# Mutating a nanobody against a KTSC domain-containing protein

Target, a KTSC domain-containing protein (possibly one domain of it): MRVIAELPHPECKITIFSMNQKYIVKFEQGTFEQSYKLAELDLSGGGVNDVFEILDEEFIGTVIERFKQMRTDFTAAYKRHQF

Starting nanobody (VHH): DVQLVESGGGLVQAGGSLRLSCAASGFTFSNYNMYWGRQAPGKGREWVSFIRWNGSITAYASSVKGRFTISRDNAKNTLYLQMNNLKPEDTALYYCAKRVRDRYGKSESWGQGTQVTVSS

In silico complex, binder last:
Amino acid sequence: MRVIAELPHPECKITIFSMNQKYIVKFEQGTFEQSYKLAELDLSGGGVNDVFEILDEEFIGTVIERFKQMRTDFTAAYKRHQF
Amino acid sequence: DVQLVESGGGLVQAGGSLRLSCAASGFTFSNYNMYWGRQAPGKGREWVSFIRWNGSITAYASSVKGRFTISRDNAKNTLYLQMNNLKPEDTALYYCAKRVRDRYGKSESWGQGTQVTVSS
Repeated sequence: MRVIAELPHPECKITIFSMNQKYIVKFEQGTFEQSYKLAELDLSGGGVNDVFEILDEEFIGTVIERFKQMRTDFTAAYKRHQF
Repeated sequence: DVQLVESGGGLVQAGGSLRLSCAASGFTFSNYNMYWGRQAPGKGREWVSFIRWNGSITAYASSVKGRFTISRDNAKNTLYLQMNNLKPEDTALYYCAKRVRDRYGKSESWGQGTQVTVSS
């Protein structure tokens, strides 16, 4: 698995990996992480450039919103058990 | 009659900086995602950086992240690559490319390139 690209973003770290004919897009915010795997066969032959087209403002925005929900849910679970 | 003309290359010492330009004509520049690529002697082509048509998203190869900055000026139909802290490994022919943004598929047009040579 090899890091091939990074996208600057003010709210999260975005890294693209290449491994075994797949692209893996990893979003990191604090202690939370989201990963999306994309097989090269499911793309239109543009390589990593097809991945960049998928990583648009709308999709990245939904990833950021999901981090908020993940944090809320995990905090609630943590508090239910009095940590 | 799509034309992409790169300029700004040259010979520079390691640690130095260069700013590449890509002048675009023959198409509506602001509708297209743009890329910088490079080809070192005896090696295949390597993509370097990407910028979305409206400038909202950029991407960098890990080998240049933190040293190179892609930008565009849609009013001037020009793409830029600011290259800082240059290394001998950055020696290559640098070219810009456009990616066709349409509903039927992808195609690319590219320029002839501008040579960047970094001496140690």

Residues are numbered sequentially along each chain, not by an antibody scheme. All structures and outcomes were computed rather than measured, so every statement about binding is a prediction.

The site combined a hydrophobic patch, a strand edge and an acidic helical surface. In the starting model, binder Trp47, Phe50 and Ala59 covered the patch formed by target Ala5, Leu7, Val48 and Phe52. Binder Tyr60 made a backbone-to-backbone hydrogen bond with target Glu6 on the strand. From CDR3, Arg99 formed salt bridges with target Asp50 and Glu53, and Lys106 also paired with Glu53.

Each round mutated the baseline, meaning the best design up to that point.

## CDR2 and the hydrophobic patch

In round 1, binder Ile57 to Val and Thr58 to Val left the predicted hold on the target about as it was. Val57, like the isoleucine, only grazed target Leu7, Leu55 and Ile60. Val58, with a methyl in place of threonine's hydroxyl, settled against target Pro8. Both mutations kept a compact, beta-branched shape, which may explain their tolerance. The starting design remained the baseline.

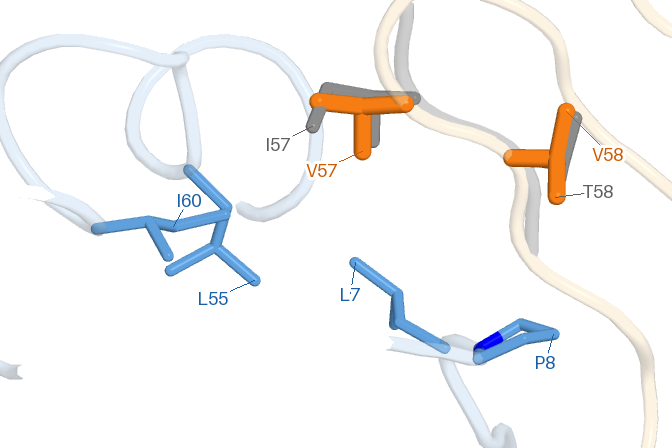
Ile57 to Val and Thr58 to Val near target Leu7, Pro8, Leu55 and Ile60, with old side chains gray, new ones orange and target residues blue. Here and below, any dashes link polar atoms that lie close in one sampled model; some don't hold up in repeat predictions, and the text doesn't count them.

Round 2 changed binder Ala59 to Met, and predicted affinity fell far below the baseline. The alanine methyl had rested against target Leu7 and Phe52, whereas the variant could not be placed reliably. Methionine suits hydrophobic neighbors chemically, so its length was the likelier problem. Ala59 stayed.

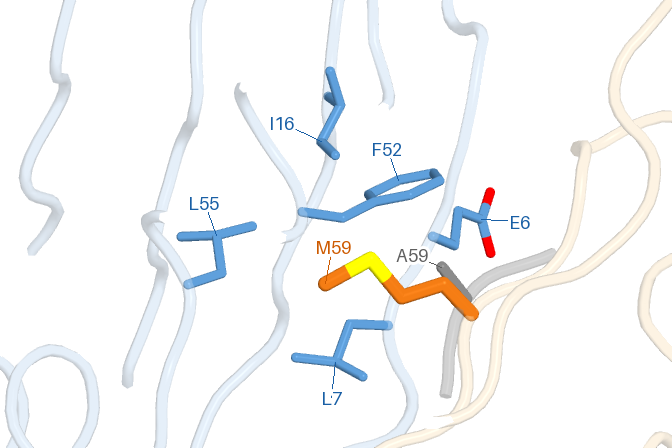
Ala59 to Met among target Glu6, Leu7, Ile16, Phe52 and Leu55.

In round 3, the binder variant Ala59 to Arg lost much of the baseline's modeled interaction strength. Again no dependable pose emerged, and the mutation was dropped. Arginine brought both bulk and charge toward target Leu7 and Phe52. Since uncharged methionine had also failed, lack of room was the simplest shared explanation.

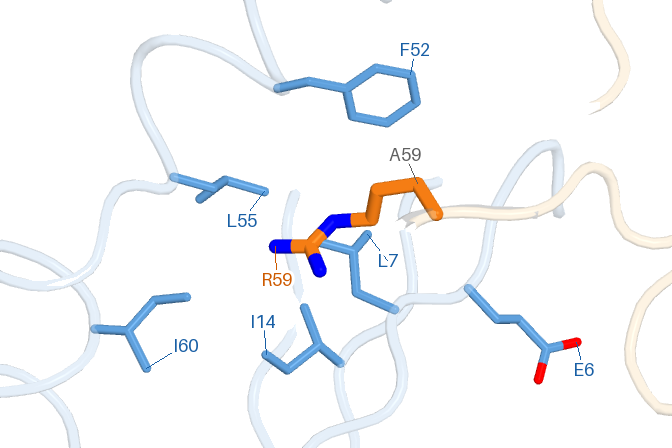
Ala59 to Arg, laid onto the earlier design's pose, near target Leu7, Ile14, Phe52 and Leu55.

## CDR3 and the acidic helix

Round 4 combined binder Arg99 to Ser with Lys106 to Arg, and the prediction was that binding stayed about the same. Ser99 gave up arginine's salt bridges and its packing on target Asn49, but hydrogen-bonded to target Glu53. Arg106 lay against target Gly46 and paired with Asp50 instead of Glu53. A positive charge thus still met Asp50, possibly compensating for the loss at binder position 99. Neither mutation was kept.

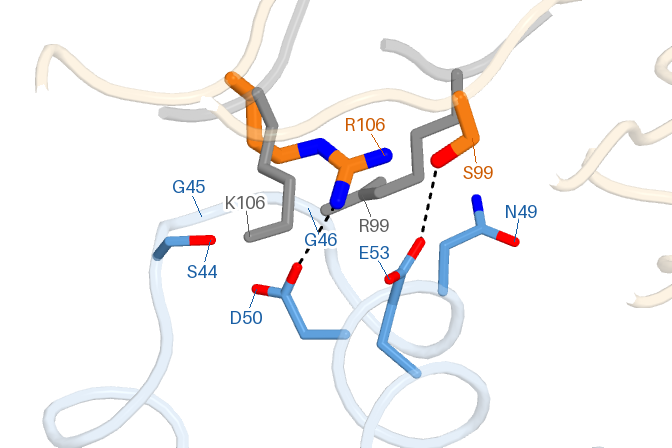
Arg99 to Ser and Lys106 to Arg beside target Gly46, Asn49, Asp50 and Glu53.

With round 5's binder mutations, Tyr35 to Lys in CDR1 and Arg99 to Asn, the target was expected to be held more weakly. Position 35 only brushed target Asn49 before and after. Asn99 hydrogen-bonded to that same residue, and binder Asn33 gained a hydrogen bond to target Glu53, but the arginine's salt bridges were gone. Neutral contacts may have been a poor substitute on this acidic surface, although the effects of the two mutations were not separated. Both were discarded.

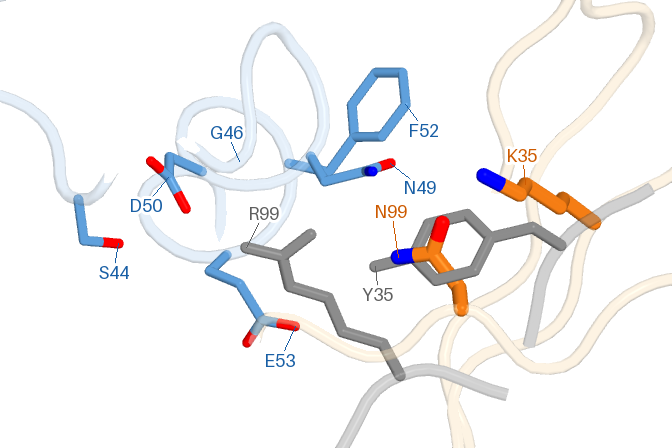
Tyr35 to Lys and Arg99 to Asn near target Asn49, Asp50, Phe52 and Glu53.

In round 6, binder Val100 to Thr and Lys106 to Tyr left the predicted hold tighter than the baseline's. Position 100 had no lasting target contact in either form. Tyr106 replaced the salt bridge to target Glu53 with a hydrogen bond and packing, a combination that a hydroxyl-bearing ring can readily supply.

Elsewhere, binder Asn33 gained a hydrogen bond to target Glu53 and binder Ile57 packed against target Glu57, while binder Arg52 lost its hydrogen bonds to the backbone of target Phe52 and Glu53. The contacts pointed toward the tyrosine, but the gain belonged to the pair, and both entered the baseline.

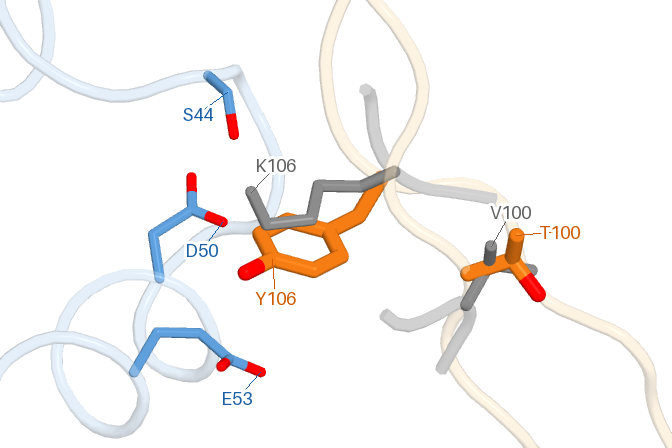
Val100 to Thr and Lys106 to Tyr with target Ser44, Asp50 and Glu53.

Round 7 tried binder Arg99 to Asn with Arg101 to His, and predicted affinity declined steeply. In the baseline, Arg99 had packed against target Asn49 and paired with Asp50, while Arg101 only skimmed target Ser44. The variant gave no trustworthy pose from which to read new contacts. Removing two positive charges near an acidic surface was a plausible cause, and both arginines were retained.

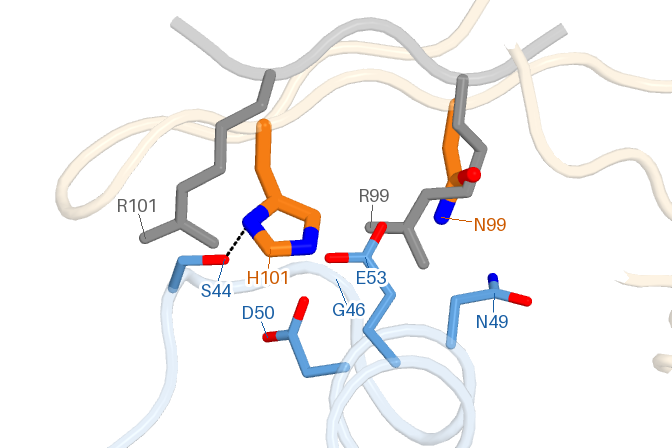
Arg99 to Asn and Arg101 to His near target Ser44, Asn49, Asp50 and Glu53.

## Loop contacts around target Glu53 and Glu57

In round 8, the binder carrying Arg52 to Thr in CDR2 and Tyr106 to Asn lost modeled strength against the baseline. Arg52 had leaned on target Asp56, but the shorter threonine found no stable partner. Asn106 hydrogen-bonded to the side chain and backbone of target Ser44, leaving target Glu53, which also lost its bond to binder Asn33. The new hydrogen bonds apparently did not repay these losses, and the pair was set aside.

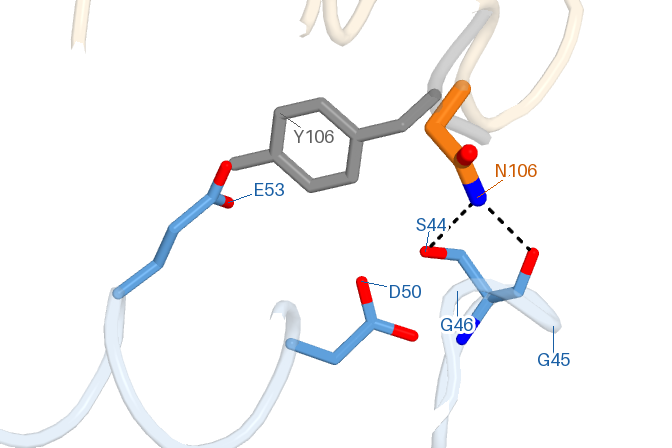
Tyr106 to Asn beside target Ser44, Gly45, Gly46, Asp50 and Glu53.

Round 9 changed binder Ile57 to Phe, which was predicted to weaken binding severely. Isoleucine had packed against target Glu57, and the phenylalanine variant had no convincing placement. Valine had been tolerated here in round 1, so the broad, rigid ring probably exceeded the available space. The baseline kept Ile57.

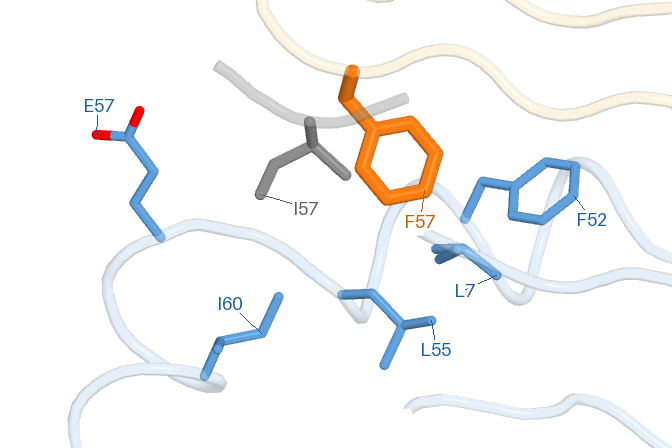
Ile57 to Phe among target Leu7, Phe52, Leu55, Glu57 and Ile60.

## The rim of the interface

With binder Asp102 to Ile in round 10, the target was expected to be held more tightly. Neither residue at this CDR3 position made a persistent target contact, so the contacts did not explain the gain. Removing a negative charge may have eased repulsion from the acidic site, or isoleucine may have altered the loop's preferred shape. Ile102 was carried forward.

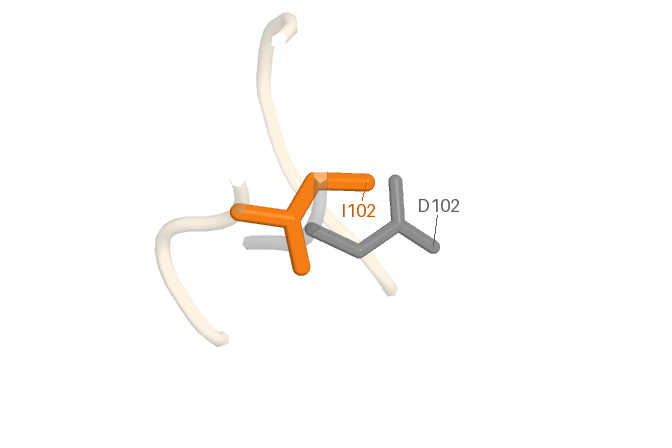
Asp102 to Ile, with no target residue close enough to be drawn.

In round 11, binder Tyr32 to His in CDR1 and Glu108 to Asp in CDR3 tightened the predicted hold. Position 32 had no steady partner before or after, and shortening residue 108 removed only a glancing contact with target Asn49. Direct contacts again offered no explanation. Drawing a carboxylate back from the site might have helped, but neither mutation was tested alone. Both joined the baseline.

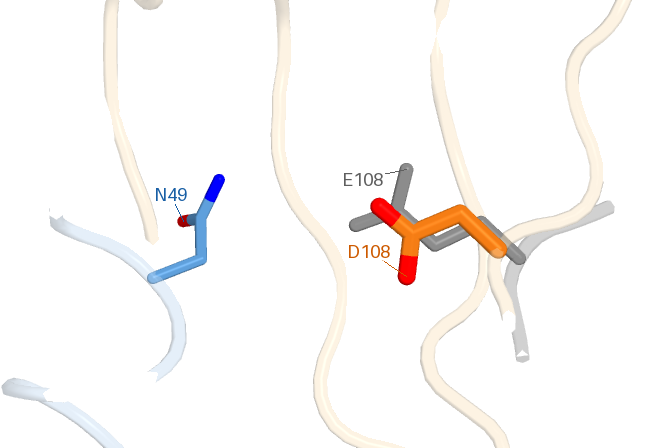
Glu108 to Asp near target Asn49.

## The three CDRs along the helical face

Round 12 paired binder Ile57 to Val with Tyr106 to Ser, and predicted affinity declined from the baseline. Ile57 had by now packed against target Asp56 and Glu57, whereas valine only grazed the nearby hydrophobic residues. Ser106 hovered near target Ser44 to Gly46 without tyrosine's bonds to Ser44 and Glu53, and binder Asn33 also released Glu53.

Binder Arg101 gained a salt bridge to that glutamate and binder Arg52 bonded to its backbone, evidently without making up the difference. Valine's earlier tolerance cast suspicion on the serine, though that had been on a different baseline. Neither mutation was adopted.

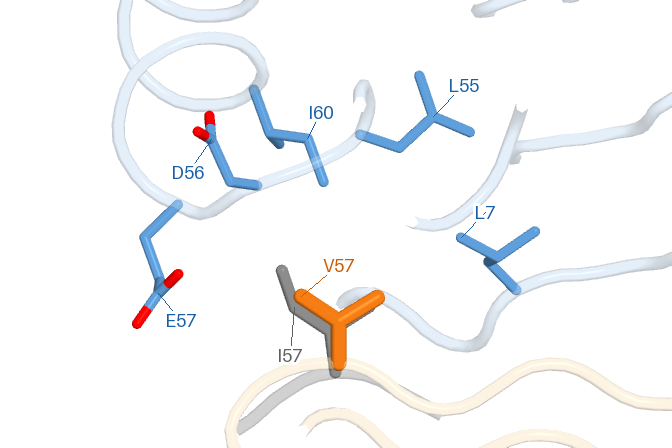
Ile57 to Val with target Leu7, Leu55, Asp56, Glu57 and Ile60.

In round 13, the binder with Asn33 to Met and Ile57 to Trp lost a great deal of modeled strength. It could not be positioned with confidence and was dropped. Methionine lacked the amide suited to hydrogen bonding with target Glu53, and tryptophan put a large ring where isoleucine had fitted against target Asp56 and Glu57. Crowding would agree with round 9, but either mutation could have contributed.

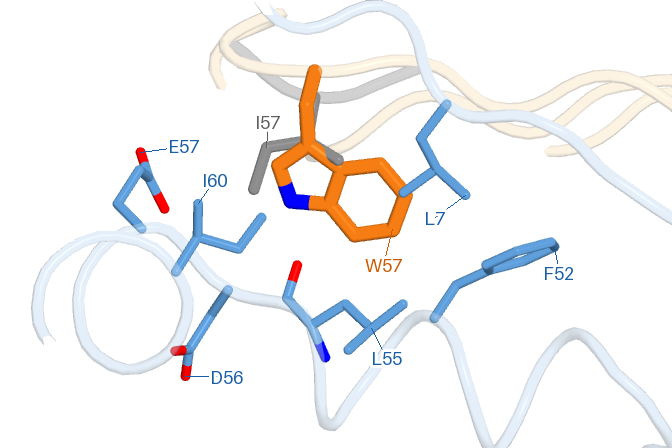
Ile57 to Trp, laid onto the earlier design's pose, near target Leu7, Phe52, Asp56 and Glu57.

Round 14 changed binder Tyr104 to His, and the prediction left binding essentially unchanged. Both rings made only fleeting contact with target Ser44, suggesting that this CDR3 side chain contributed little to the interface. The baseline kept Tyr104.

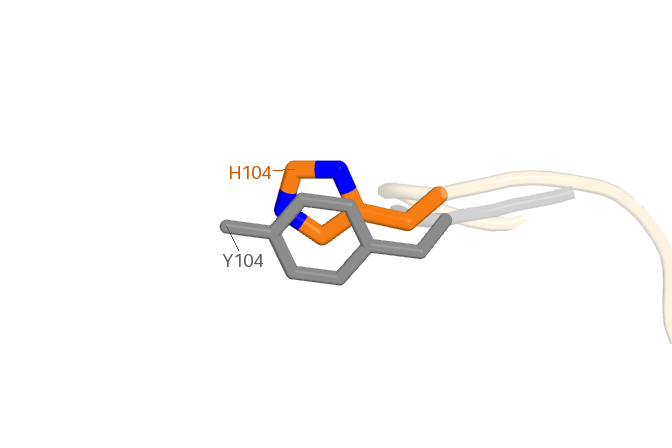
Tyr104 to His, with no target residue near enough to be drawn.

With binder Tyr106 to Asn alone in round 15, the target was expected to be held more weakly. Tyrosine's backbone hydrogen bond to target Ser44 and its packing and hydrogen bond on Glu53 gave way to light contact with target Ser44 to Gly46. The changes spread: binder Asn33 lost target Glu53, and binder Arg52 and Asn54 lost their salt bridge and hydrogen bond, respectively, to target Glu57.

Binder Arg52 bonded instead to the backbone of target Phe52 and Glu53, and binder Arg101 paired with Glu53. This round isolated the value of Tyr106, which was retained, and suggested that it helped seat the other loops.

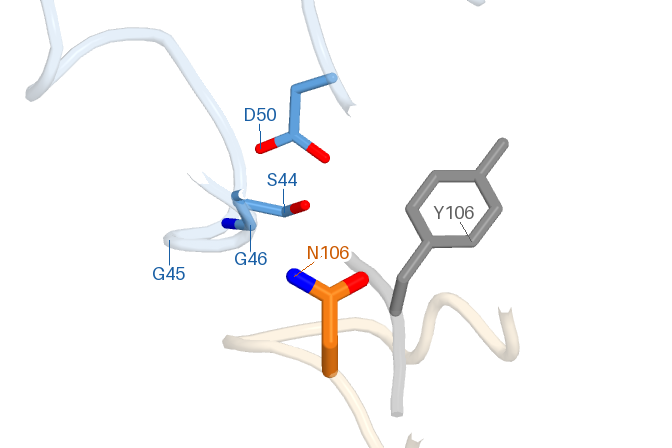
Tyr106 to Asn, with the old binder laid onto the new pose, near target Ser44, Gly45, Gly46 and Asp50.

In round 16, binder Tyr35 to Gln and Gly105 to Ser left the predicted hold far looser. Tyr35 had packed against target Asn49, which glutamine scarcely reached, while position 105 in CDR3 still only brushed target Ser44. Binder Trp47 lost its packing on target Val48 and its hydrogen bond to Asn49. Binder Arg52 traded its salt bridge with target Glu57 for bonds to the backbone of Phe52 and Leu55, and binder Ile57 gained packing on target Leu7.

The Tyr35 ring may have supported Trp47, or the loop may have needed glycine's flexibility. The pair was rejected without distinguishing these possibilities.

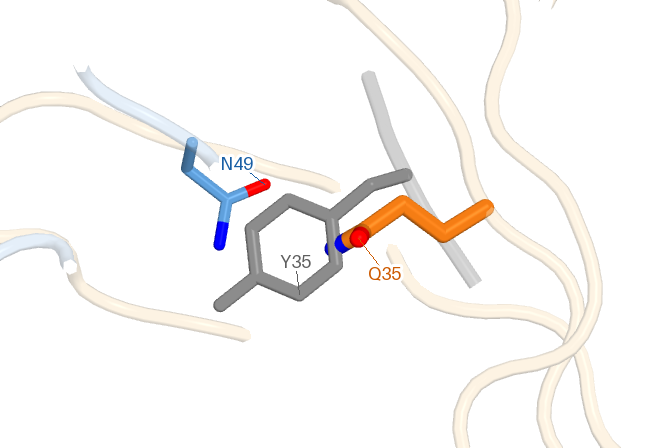
Tyr35 to Gln beside target Asn49.

Round 17 combined binder Arg99 to His with Gly105 to Lys, and predicted affinity dropped far below the baseline. His99 still packed against target Asn49, but offered Asp50 and Glu53 hydrogen bonds in place of salt bridges, as befits a mostly neutral side chain. Lys105 merely skimmed target Ser44, so its charge supplied no replacement.

Binder Asn33 lost target Glu53, and binder Arg52 and Asn54 lost their polar links to target Glu57. New hydrogen bonds from binder Arg52 to the target backbone and from binder Ser62 to target Glu6 did not rescue the variant. Lost charge pairing, the lost glycine or both could have been responsible, and neither mutation was kept.

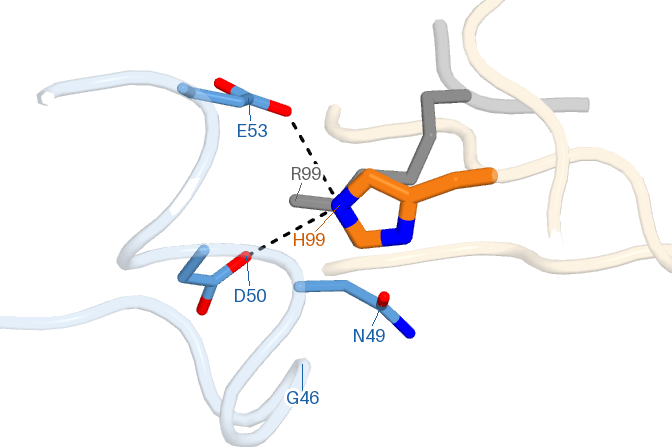
Arg99 to His with target Gly46, Asn49, Asp50 and Glu53.

## The whole interface

The best design was the baseline established in round 11, predicted to bind far better than the start and with a confidently modeled interface. It carried Tyr32 to His, Val100 to Thr, Asp102 to Ile, Lys106 to Tyr and Glu108 to Asp.

Final nanobody: DVQLVESGGGLVQAGGSLRLSCAASGFTFSNHNMYWGRQAPGKGREWVSFIRWNGSITAYASSVKGRFTISRDNAKNTLYLQMNNLKPEDTALYYCAKRTRIRYGYSDSWGQGTQVTVSS

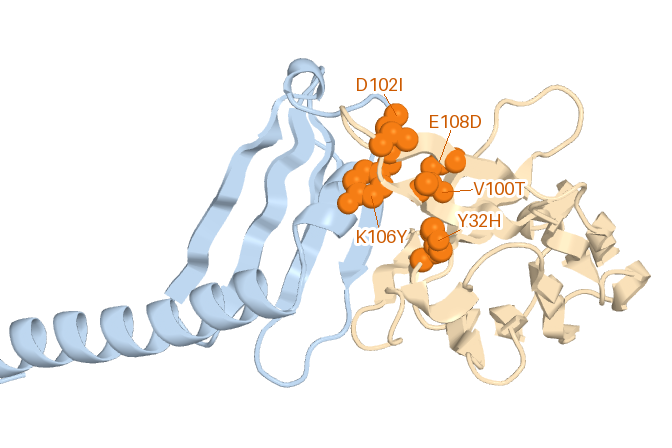
The whole final complex, with the target pale blue, the binder pale orange and side chains that differ from the start shown as orange spheres.

The predictions favored a close fit over the target's hydrophobic patch, with a small alanine at binder position 59 and a compact, branched side chain at neighboring position 57. Binder Trp47 and Phe50 supplied aromatic packing on the patch, while Tyr60, Ser62 and Lys65 held the target strand through backbone hydrogen bonds and a salt bridge. Those five were never mutated, so their importance was inferred from contacts alone.

On the acidic face, the predictions favored a positive charge that reached target Asp50, supplied by binder Arg99 or, in one equivalent variant, Arg106. Tyrosine was the preferred residue at 106, where it engaged target Glu53 alongside binder Asn33. Binder Arg52, Asn54 and Ser56 offered hydrogen-bond donors to target Glu57, and binder Tyr35 packed against target Asn49. At the rim, isoleucine was preferred to aspartate at binder position 102.

The changes to avoid in the binder, according to these predictions, were long side chains at 59, aromatic rings at 57, small polar replacements for Tyr106, and removal of Arg99 without another cation reaching target Asp50. Replacing Tyr35 or Gly105 also looked risky, though each was only changed alongside another mutation. New hydrogen bonds alone were a poor guide: the predictions favored keeping the combined packing and polar contacts around target Asn49, Asp50, Glu53 and Glu57.